The binder covers a mostly helical surface on a small secreted protein from Methylocucumis oryzae, where acidic side chains lie beside amides and small nonpolar patches. The binder is a nanobody, and it reaches this surface with its three binding loops, CDR1, CDR2 and CDR3. All structures and binding outcomes here come from computation, and none has been measured.

Target sequence: MTMKSLFAFLTLLFSINFAYAVGEPMNENFTDLINAATQSVELGKQGNSEGFLTSVDAALDVVKEQKMKGDSPKLQRVSTKLKNAKKLGKEGKLSEATVAVEEALAVIK

Starting nanobody: QVQLVESGGGSVQAGGSLRLSCAASGSTFSVYSIGWYRQAPGKQRELVAAISSNGRTKYADFVKGRFTISRDNAKNTVYLQMNSLKPEDTAVYYCKASLGPIDLDGLLFSYWGQGTQVTVSS

The predicted pose of the binder on its target:
């Protein structure tokens, strides 16, 4: 991806944990999870409530698929935090919902 | 990464039908929202239809009732059934996959196919 610099340049930080680049099939699924949650955070920071909720649902769908391959305490914690984020977003508490997604991202690392 | 390949385009008489396919490669296709866009020469790309990971659908007003979007997650494929085609439907049709809203530009994690030509003659 060419650095478009978004040219307002300034609003988008990509943070990828390269420790997950090597890996098991679960690392590929974690990539989609991280990407969906990251997109949720960015949309939440932009005040886009509908976009935030759409991306949180994508993240929850990834967790659901990963649980079908083998559940874990880590996946349970991520799921709980994302479900809370969805609830908060539906209640119009977008800033708090966004923080809840950031907390879910921290659990994944 | 999701890679998308469209197929099913071609030439057809007005009033005819075509079925477009968007085949994806990737281990988690089922979690993506998928949309069909079209672009006629000299026009901006426009949303035609979208389907969420949960199967909810959305159609542009101009195609509602004539086109049907569906998905088969077991085959990693989304379809656009296009009936009652009109010359103004002539365009390149693109498939888009997204982990966010399908109709929002500038998303970090969205992917486009190469397009398939649809030509409708009078």
């Amino acid at each position: 991806m060419t650095m478009k610099s978004l040219f307002a340049f300034l609003t988008l930080l990509f943070s990828i944990n390269f420790a997950y680049a090597v890996g098991e099939p679960m690392n590929e699924n974690f990539t989609d999870l991280i990407n969906a949650a990251t997109q949720s955070v960015e949309l939440g920071k932009q005040g886009n409530s509908e976009g935030f909720l759409t991306s949180v649902d994508a993240a929850l769908d990834v967790v659901k698929e990963q649980k079908m391959k083998g559940d874990s305490p880590k996946l349970q914690r991520v799921s709980t935090k994302l479900k809370n984020a969805k609830k908060l977003g539906k209640e119009g508490k977008l800033s708090e919902a966004t923080v809840a997604v950031e907390e879910a991202l921290a659990v994944i690392k | 990464q999701v890679q998308l390949v469209e197929s099913g385009g071609g030439s057809v008489q007005a009033g005819g039908s075509l079925r477009l396919s968007c085949a994806a490669s990737g281990s988690t296709f089922s979690v993506y929202s998928i949309g069909w866009y079209r672009q006629a020469p000299g026009k901006q790309r426009e949303l035609v239809a979208a389907i969420s990971s949960n199967g909810r659908t959305k159609y542009a007003d101009f195609v509602k009732g004539r086109f049907t979007i569906s998905r088969d997650n077991a085959k990693n494929t989304v379809y656009l059934q296009m009936n009652s085609l009109k010359p103004e439907d002539t365009a390149v049709y693109y498939c888009k996959a997204s982990l966010g809203p399908i109709d929002l530009d500038g998303l970090l994690f969205s992917y486009w196919g190469q397009g398939t030509q649809v030509t409708v003659s009078s």

Residues are numbered sequentially along each chain, not by an antibody scheme. Every replacement is in the binder. Each variant is made from, and compared with, the working design, meaning the best so far.

## Variant 1: F109→W

In CDR3, F109 rests against target N35, T38 and Q39, and its backbone hydrogen-bonds to Q39. What does the larger ring of F109→W do?

Result: Predicted binding is weaker, and F109 stays. The variant has no reliable modelled placement, so crowding by tryptophan is only a possible explanation.

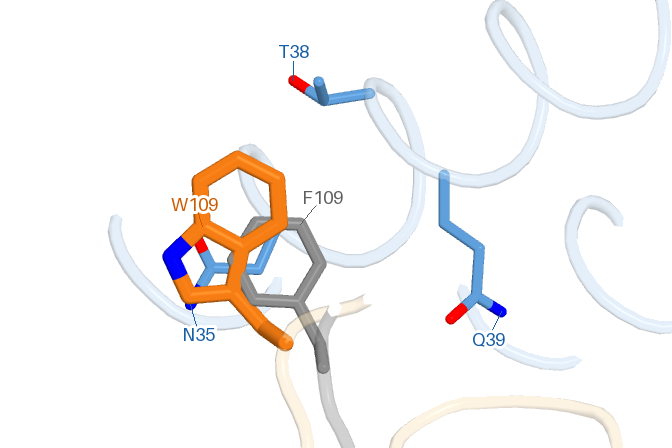
F109→W is shown with the old side chain in gray, the new one in orange, and target N35, T38 and Q39 in blue. Throughout, dashed lines are the polar contacts of just the one model drawn; the text follows the consensus of the predictions, so the two can differ.

## Variant 2: S30→R and V31→A

In CDR1, S30 hydrogen-bonds to target E65, while V31 lies against target D61, V62 and E65. How do S30→R and V31→A fare together?

Result: The predicted effect is positive, and this becomes the working design. R30 lies along target E65, despite the like charge of target K64 nearby, and A31 meets target A58. Binder T28 gains packing against target D32 and V62, while F109 loses its backbone bond. Arginine may suit this acidic area and alanine may let the loop settle closer, but their contributions cannot be separated.

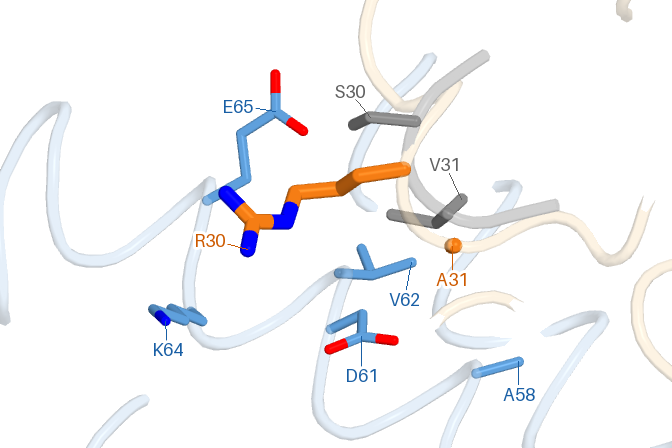
S30→R and V31→A appear beside target A58, D61, V62, K64 and E65.

## Variant 3: L99→E and F109→G

L99 in CDR3 contacts target N35 and A36, with a backbone hydrogen bond to target S55. F109 touches target N35 and Q39. What follows from L99→E with F109→G?

Result: Predicted binding is much weaker, with no dependable pose, and neither replacement is kept. Adding a charge while removing a ring probably strips CDR3 of useful nonpolar packing.

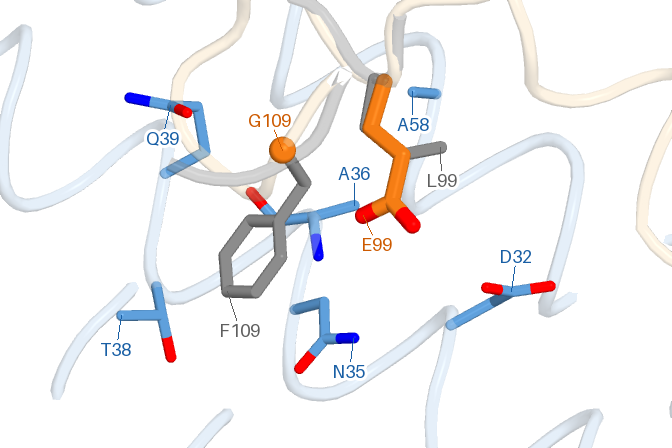
L99→E and F109→G are laid onto the earlier pose, near target N35, A36 and Q39.

## Variant 4: S27→N and L108→Y

S27 in CDR1 hydrogen-bonds to target N29, and the backbone of L108 in CDR3 bonds to target Q39. What is the effect of S27→N with L108→Y?

Result: This variant is expected to be a weaker binder and is set aside. N27 meets target D32, and Y108 keeps the backbone bond while reaching target E42. Binder A31 loses contact with target A58, so the gains may come at the cost of fit elsewhere.

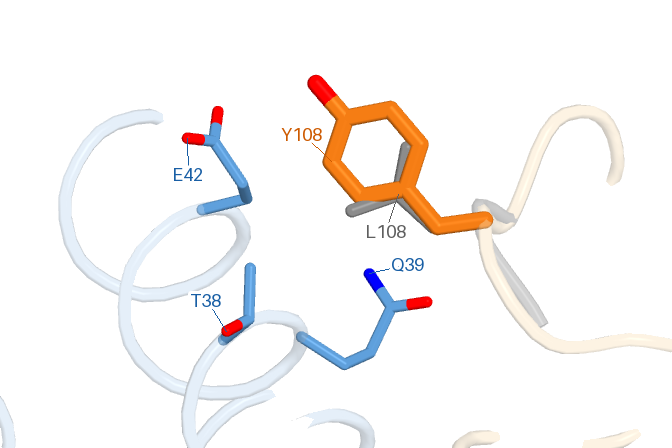
L108→Y is shown with target T38, Q39 and E42.

## Variant 5: L99→S and G100→N

L99 sits against target N35 and A36, while its CDR3 neighbor G100 only grazes target T54 and S55. How does the loop take L99→S and G100→N?

Result: The predicted effect is strongly negative, and the working design stands. No trustworthy pose emerges. Serine may be too small and polar to stand in for leucine, or the loop may need glycine's flexibility.

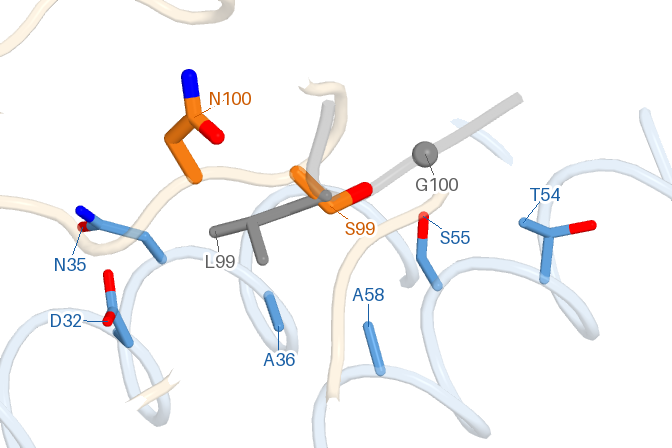
L99→S and G100→N are overlaid on the earlier pose, by target N35, A36, T54 and S55.

## Variant 6: R30→S and L107→F

R30 contacts target E65 near target K64, and L107 in CDR3 leans on target Q39. What happens when the reversal R30→S accompanies L107→F?

Result: Predicted binding is far weaker, and the pair is dropped. The binder cannot be placed reliably. Losing arginine's reach, adding a rigid ring, or both could be responsible.

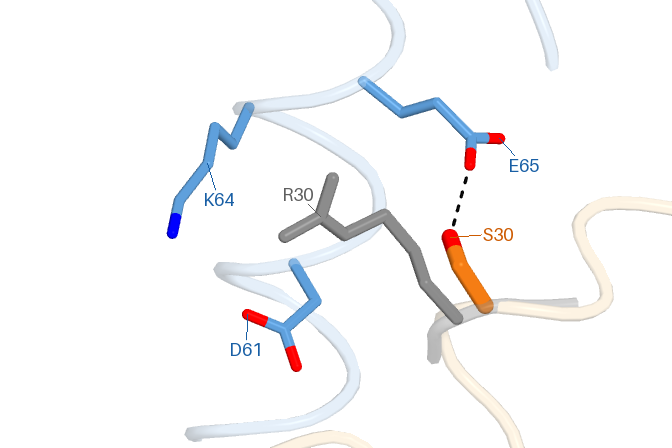
R30→S appears with target D61, K64 and E65.

## Variant 7: R30→S and L107→D

R30 and L107 again start out against target E65 and Q39, respectively. What if R30→S comes with the short, acidic L107→D?

Result: This too is expected to be a much weaker binder, lacks a convincing pose, and is not kept. The shared loss of R30 suggests that arginine matters, although both substitutes for L107 could also be unsuitable.

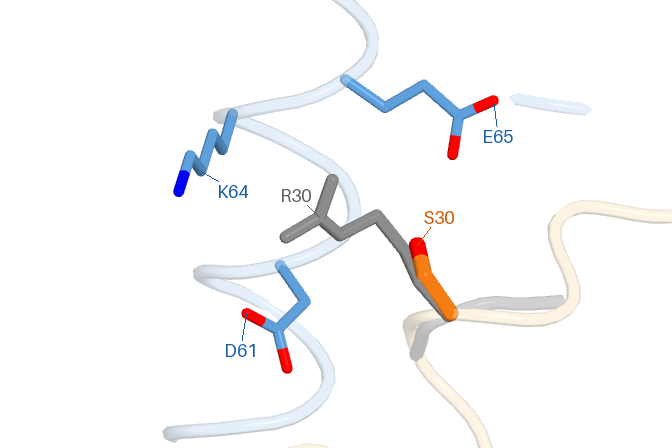
R30→S is laid onto the earlier pose, beside target D61, K64 and E65.

## Variant 8: T28→M and P101→L

T28 in CDR1 hydrogen-bonds to target D32 and nestles against it and target V62. P101 in CDR3 contacts target G51 and T54. How do the longer side chains of T28→M and P101→L fare?

Result: Predicted binding is much weaker, leaving the working design unchanged. The pose is uncertain, but methionine lacks threonine's hydrogen-bonding hydroxyl, and leucine may be too bulky in proline's place.

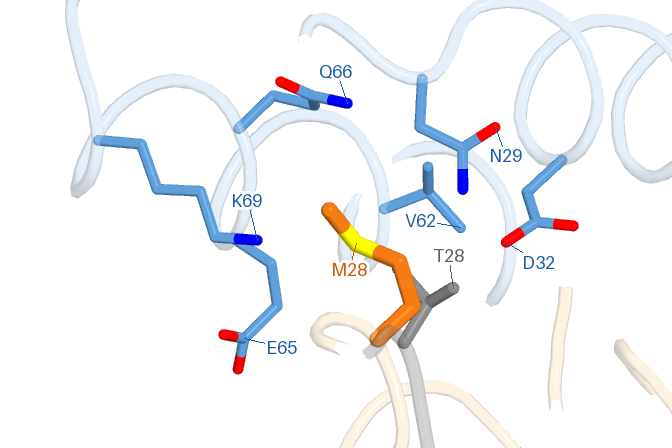
T28→M is shown among target N29, D32, V62 and E65.

## Variant 9: A31→V and L107→E

A31 touches target A58, and L107 touches target Q39. What comes of A31→V with L107→E?

Result: The predicted effect is negative, so neither is carried forward. V31 meets target D61 and V62, and E107 only brushes Q39. Binder R30 gains a salt bridge to target E65, but T28 loses its packing against target D32 and V62. That packing first appeared alongside A31, which suggests that valine holds CDR1 farther out, though the reduced contact at 107 may also count.

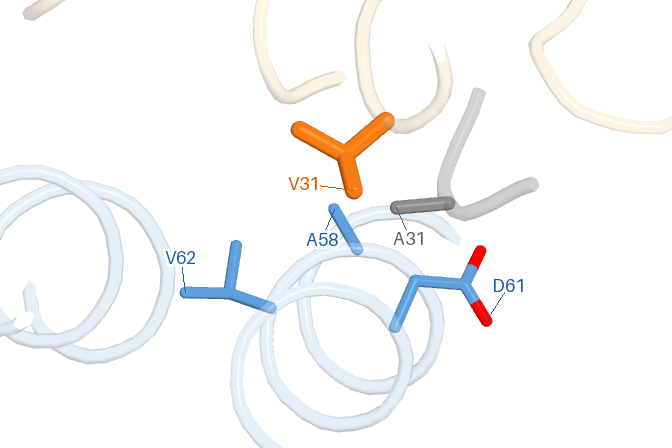
A31→V appears with target A58, D61 and V62.

## Variant 10: L108→F

L108 engages target Q39 through a backbone hydrogen bond. What does L108→F do by itself?

Result: Predicted binding is weaker, and leucine stays. The binder shifts, with F108 against target Q39, L43, T54 and S55. CDR1 gains contacts with target Q66 and D61 and a salt bridge to E65. However, A31 leaves target A58, and L99 loses both its contact with target N35 and its bond to S55. The ring seems to make its own contacts by displacing more useful ones.

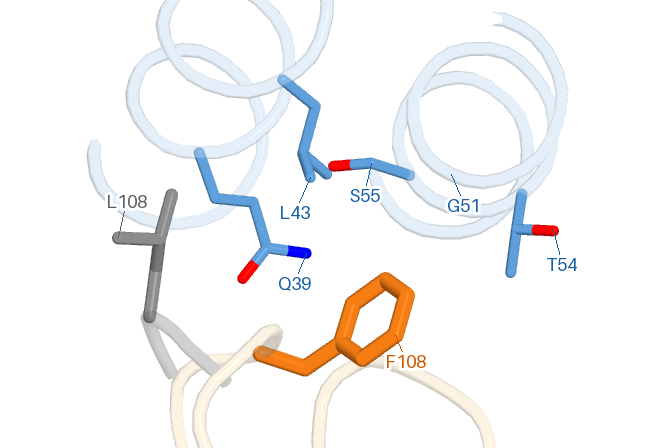
L108→F is shown near target Q39, L43, T54 and S55, with the old binder laid onto the new pose.

## Variant 11: S27→R and G100→S

S27 bonds to target N29, and G100 lies just within reach of target T54 and S55. What is the effect of S27→R with G100→S?

Result: The variant is expected to be a far weaker binder and is discarded. No reliable pose is available to explain this. Even a small side chain at 100 might distort CDR3, or arginine might fit poorly at 27.

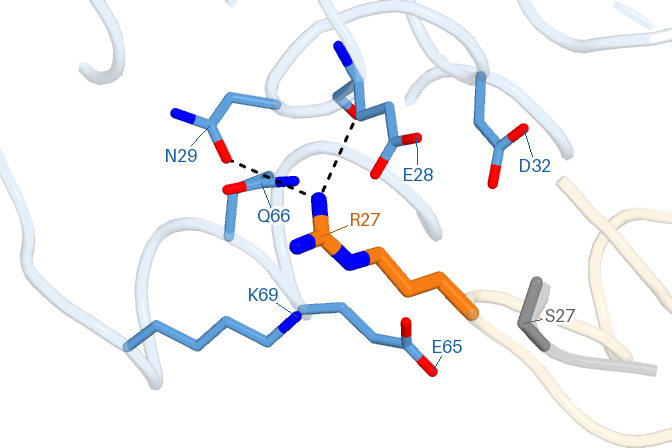
S27→R appears near target E28, N29 and D32.

## Variant 12: L99→S and G100→K

L99 covers target N35 and A36, and G100 skims target T54 and S55. How does L99→S fare with G100→K?

Result: The predicted effect is strongly negative, with no settled placement, and both original residues remain. As in variant 5, lost leucine packing or lost glycine flexibility is a plausible cause.

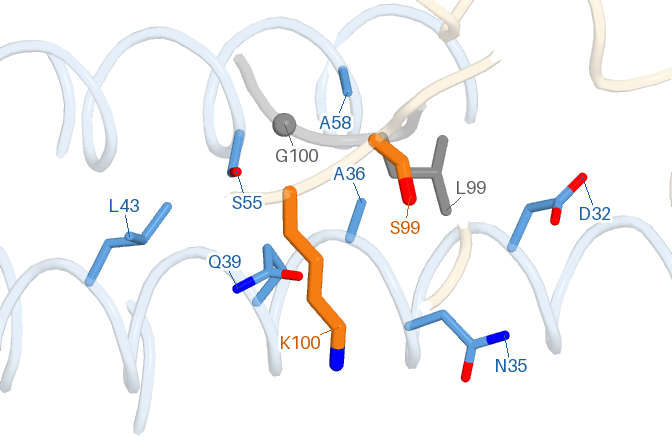
L99→S and G100→K are overlaid on the earlier pose, near target N35, A36, Q39 and S55.

## Variant 13: S27→I

The hydroxyl-bearing S27 hydrogen-bonds to target N29. What happens when S27→I makes this position nonpolar?

Result: Predicted binding is stronger, and I27 joins the working design. It only grazes target D32, while binder F109 regains its backbone bond to target Q39. So little direct contact hardly explains the gain, which may come from how the loops sit.

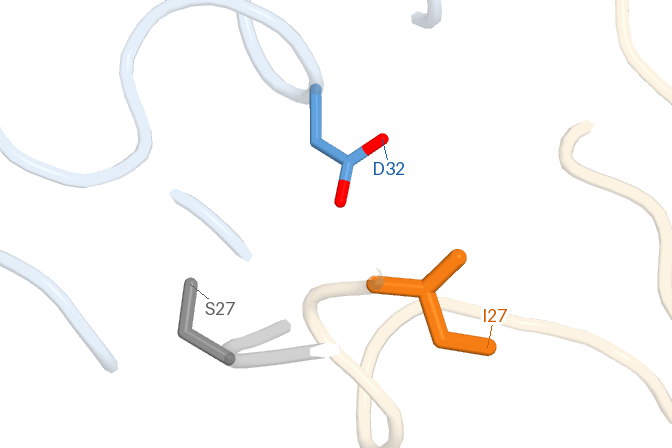
S27→I is shown by target D32, with the old binder laid onto the new pose.

## Variant 14: A31→M and N54→R

A31 now touches target A58 and D61, while binder N54 in CDR2 has no consistent partner. What do A31→M and N54→R bring?

Result: Predicted binding is much weaker, and neither is adopted. The pose is unresolved. Methionine may overfill the space at 31, in keeping with the valine results, but arginine's role is unknown.

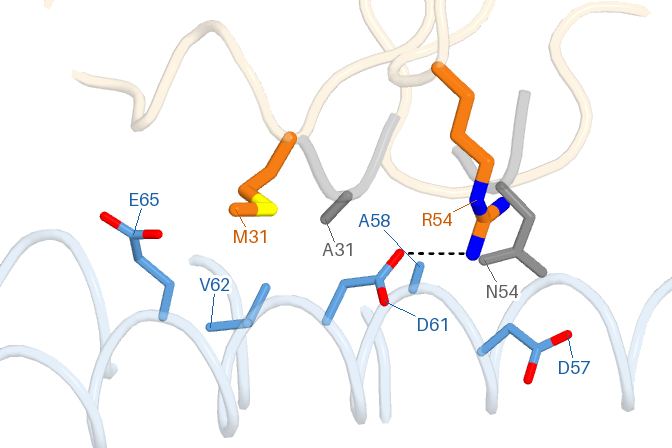
A31→M and N54→R appear with target D57, A58, D61 and V62.

## Variant 15: T28→S and L99→M

T28 bonds to target D32 through side chain and backbone, and contacts target V62 and E65. L99 rests on target N35 and A36. What follows from T28→S and L99→M, which each keep their chemical class?

Result: The predicted effect is strongly negative, no firm pose is found, and the working design holds. Both replacements remove a branch, so exact shape may matter at one or both positions.

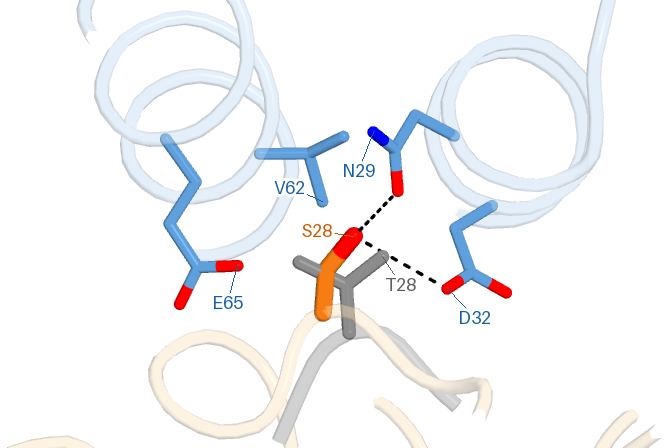
T28→S is shown with target N29, D32, V62 and E65.

## Variant 16: F109→Y

F109 lies across target N35, T38 and Q39. What does the added hydroxyl of F109→Y do?

Result: This is expected to be a weaker binder, so phenylalanine remains. Y109 keeps N35, Q39 and the backbone bond, but not T38. The backbone bond of L99 moves from target S55 to Q39, and binder L104 reaches target L43. Meanwhile R30 loses its packing with target E65, as does L107 with Q39. Accommodating the hydroxyl apparently disturbs the wider interface.

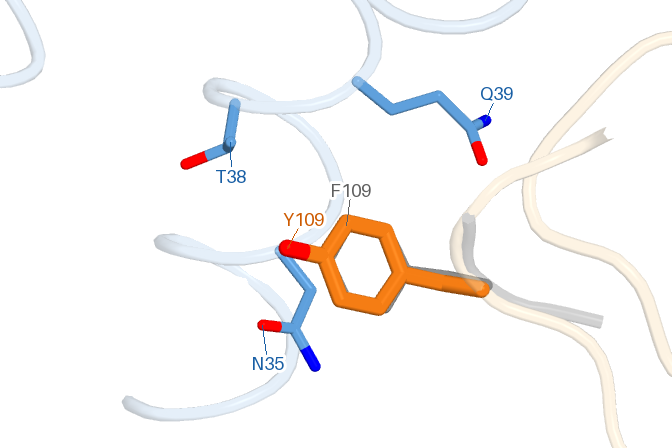
F109→Y appears beside target N35, T38 and Q39.

## Variant 17: S53→R and P101→A

S53 in CDR2 hydrogen-bonds to target D61, and P101 sits on target G51 and T54. How do S53→R and P101→A fare?

Result: Predicted binding is stronger, and both enter the working design. The binder shifts, and R53 forms a salt bridge with target D61 while lying along target D57 and A58. A101 scarcely reaches T54. The backbone bond of L99 switches from target S55 to Q39, L107 loses target L43, and F109 loses target T38. Arginine's match to the acidic patch is a likely reason, though removing proline may also help CDR3 adjust.

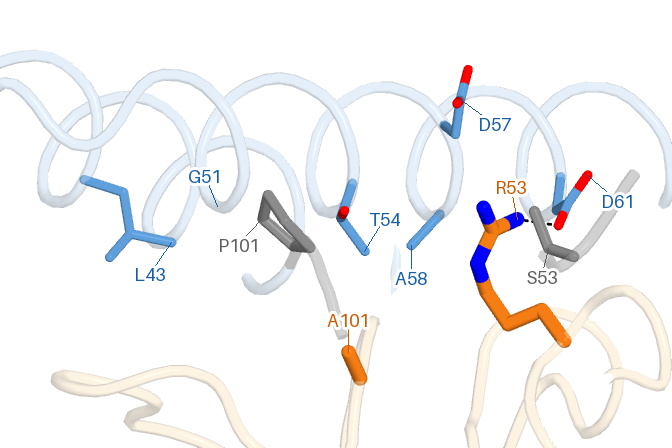
S53→R and P101→A are shown with target G51, T54, D57, A58 and D61.

## Variant 18: L104→S and L107→K

In CDR3, L104 contacts target T54 and L107 contacts target Q39. What happens with the polar pair L104→S and L107→K?

Result: Predicted binding is far weaker, without a dependable pose, and both leucines stay. Their nonpolar side chains probably support the interface or the loop's shape.

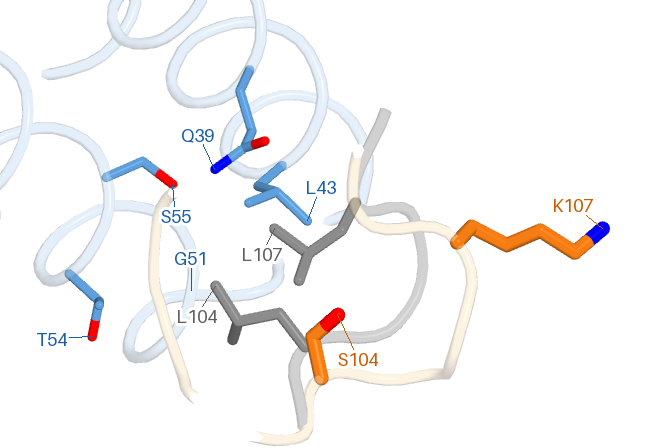
L104→S and L107→K are laid onto the earlier pose, near target Q39, L43 and T54.

## The design and its target

Variant 17 is the best overall, carrying S27→I, S30→R, V31→A, S53→R and P101→A. Its interface is modelled with confidence, and its predicted binding is much stronger than that of the starting nanobody.

Final nanobody: QVQLVESGGGSVQAGGSLRLSCAASGITFRAYSIGWYRQAPGKQRELVAAISRNGRTKYADFVKGRFTISRDNAKNTVYLQMNSLKPEDTAVYYCKASLGAIDLDGLLFSYWGQGTQVTVSS

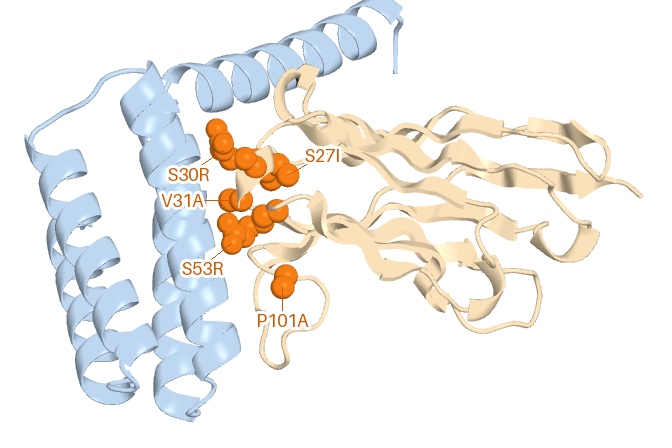
The final complex shows the target in pale blue and the binder in pale orange, with changed side chains as orange spheres.

The predictions favor arginines at binder positions 30 and 53, facing the acidic stretch of target D57, D61 and E65, with a small alanine at 31 against target A58. Binder T28 and Y32 supply hydrogen bonds to target D32. Isoleucine at 27 is the only gain shown by a single replacement, while alanine at 101 is favored only as tested, together with R53.

In CDR3, the predictions favor nonpolar side chains of particular sizes: L99 over target N35 and A36, L104 against target T54, and L107 and F109 around target Q39. They disfavor tryptophan or tyrosine at 109 and phenylalanine at 108. Paired replacements also argue, less directly, against enlarging A31, replacing T28 or G100, or making the contacting leucines polar or charged.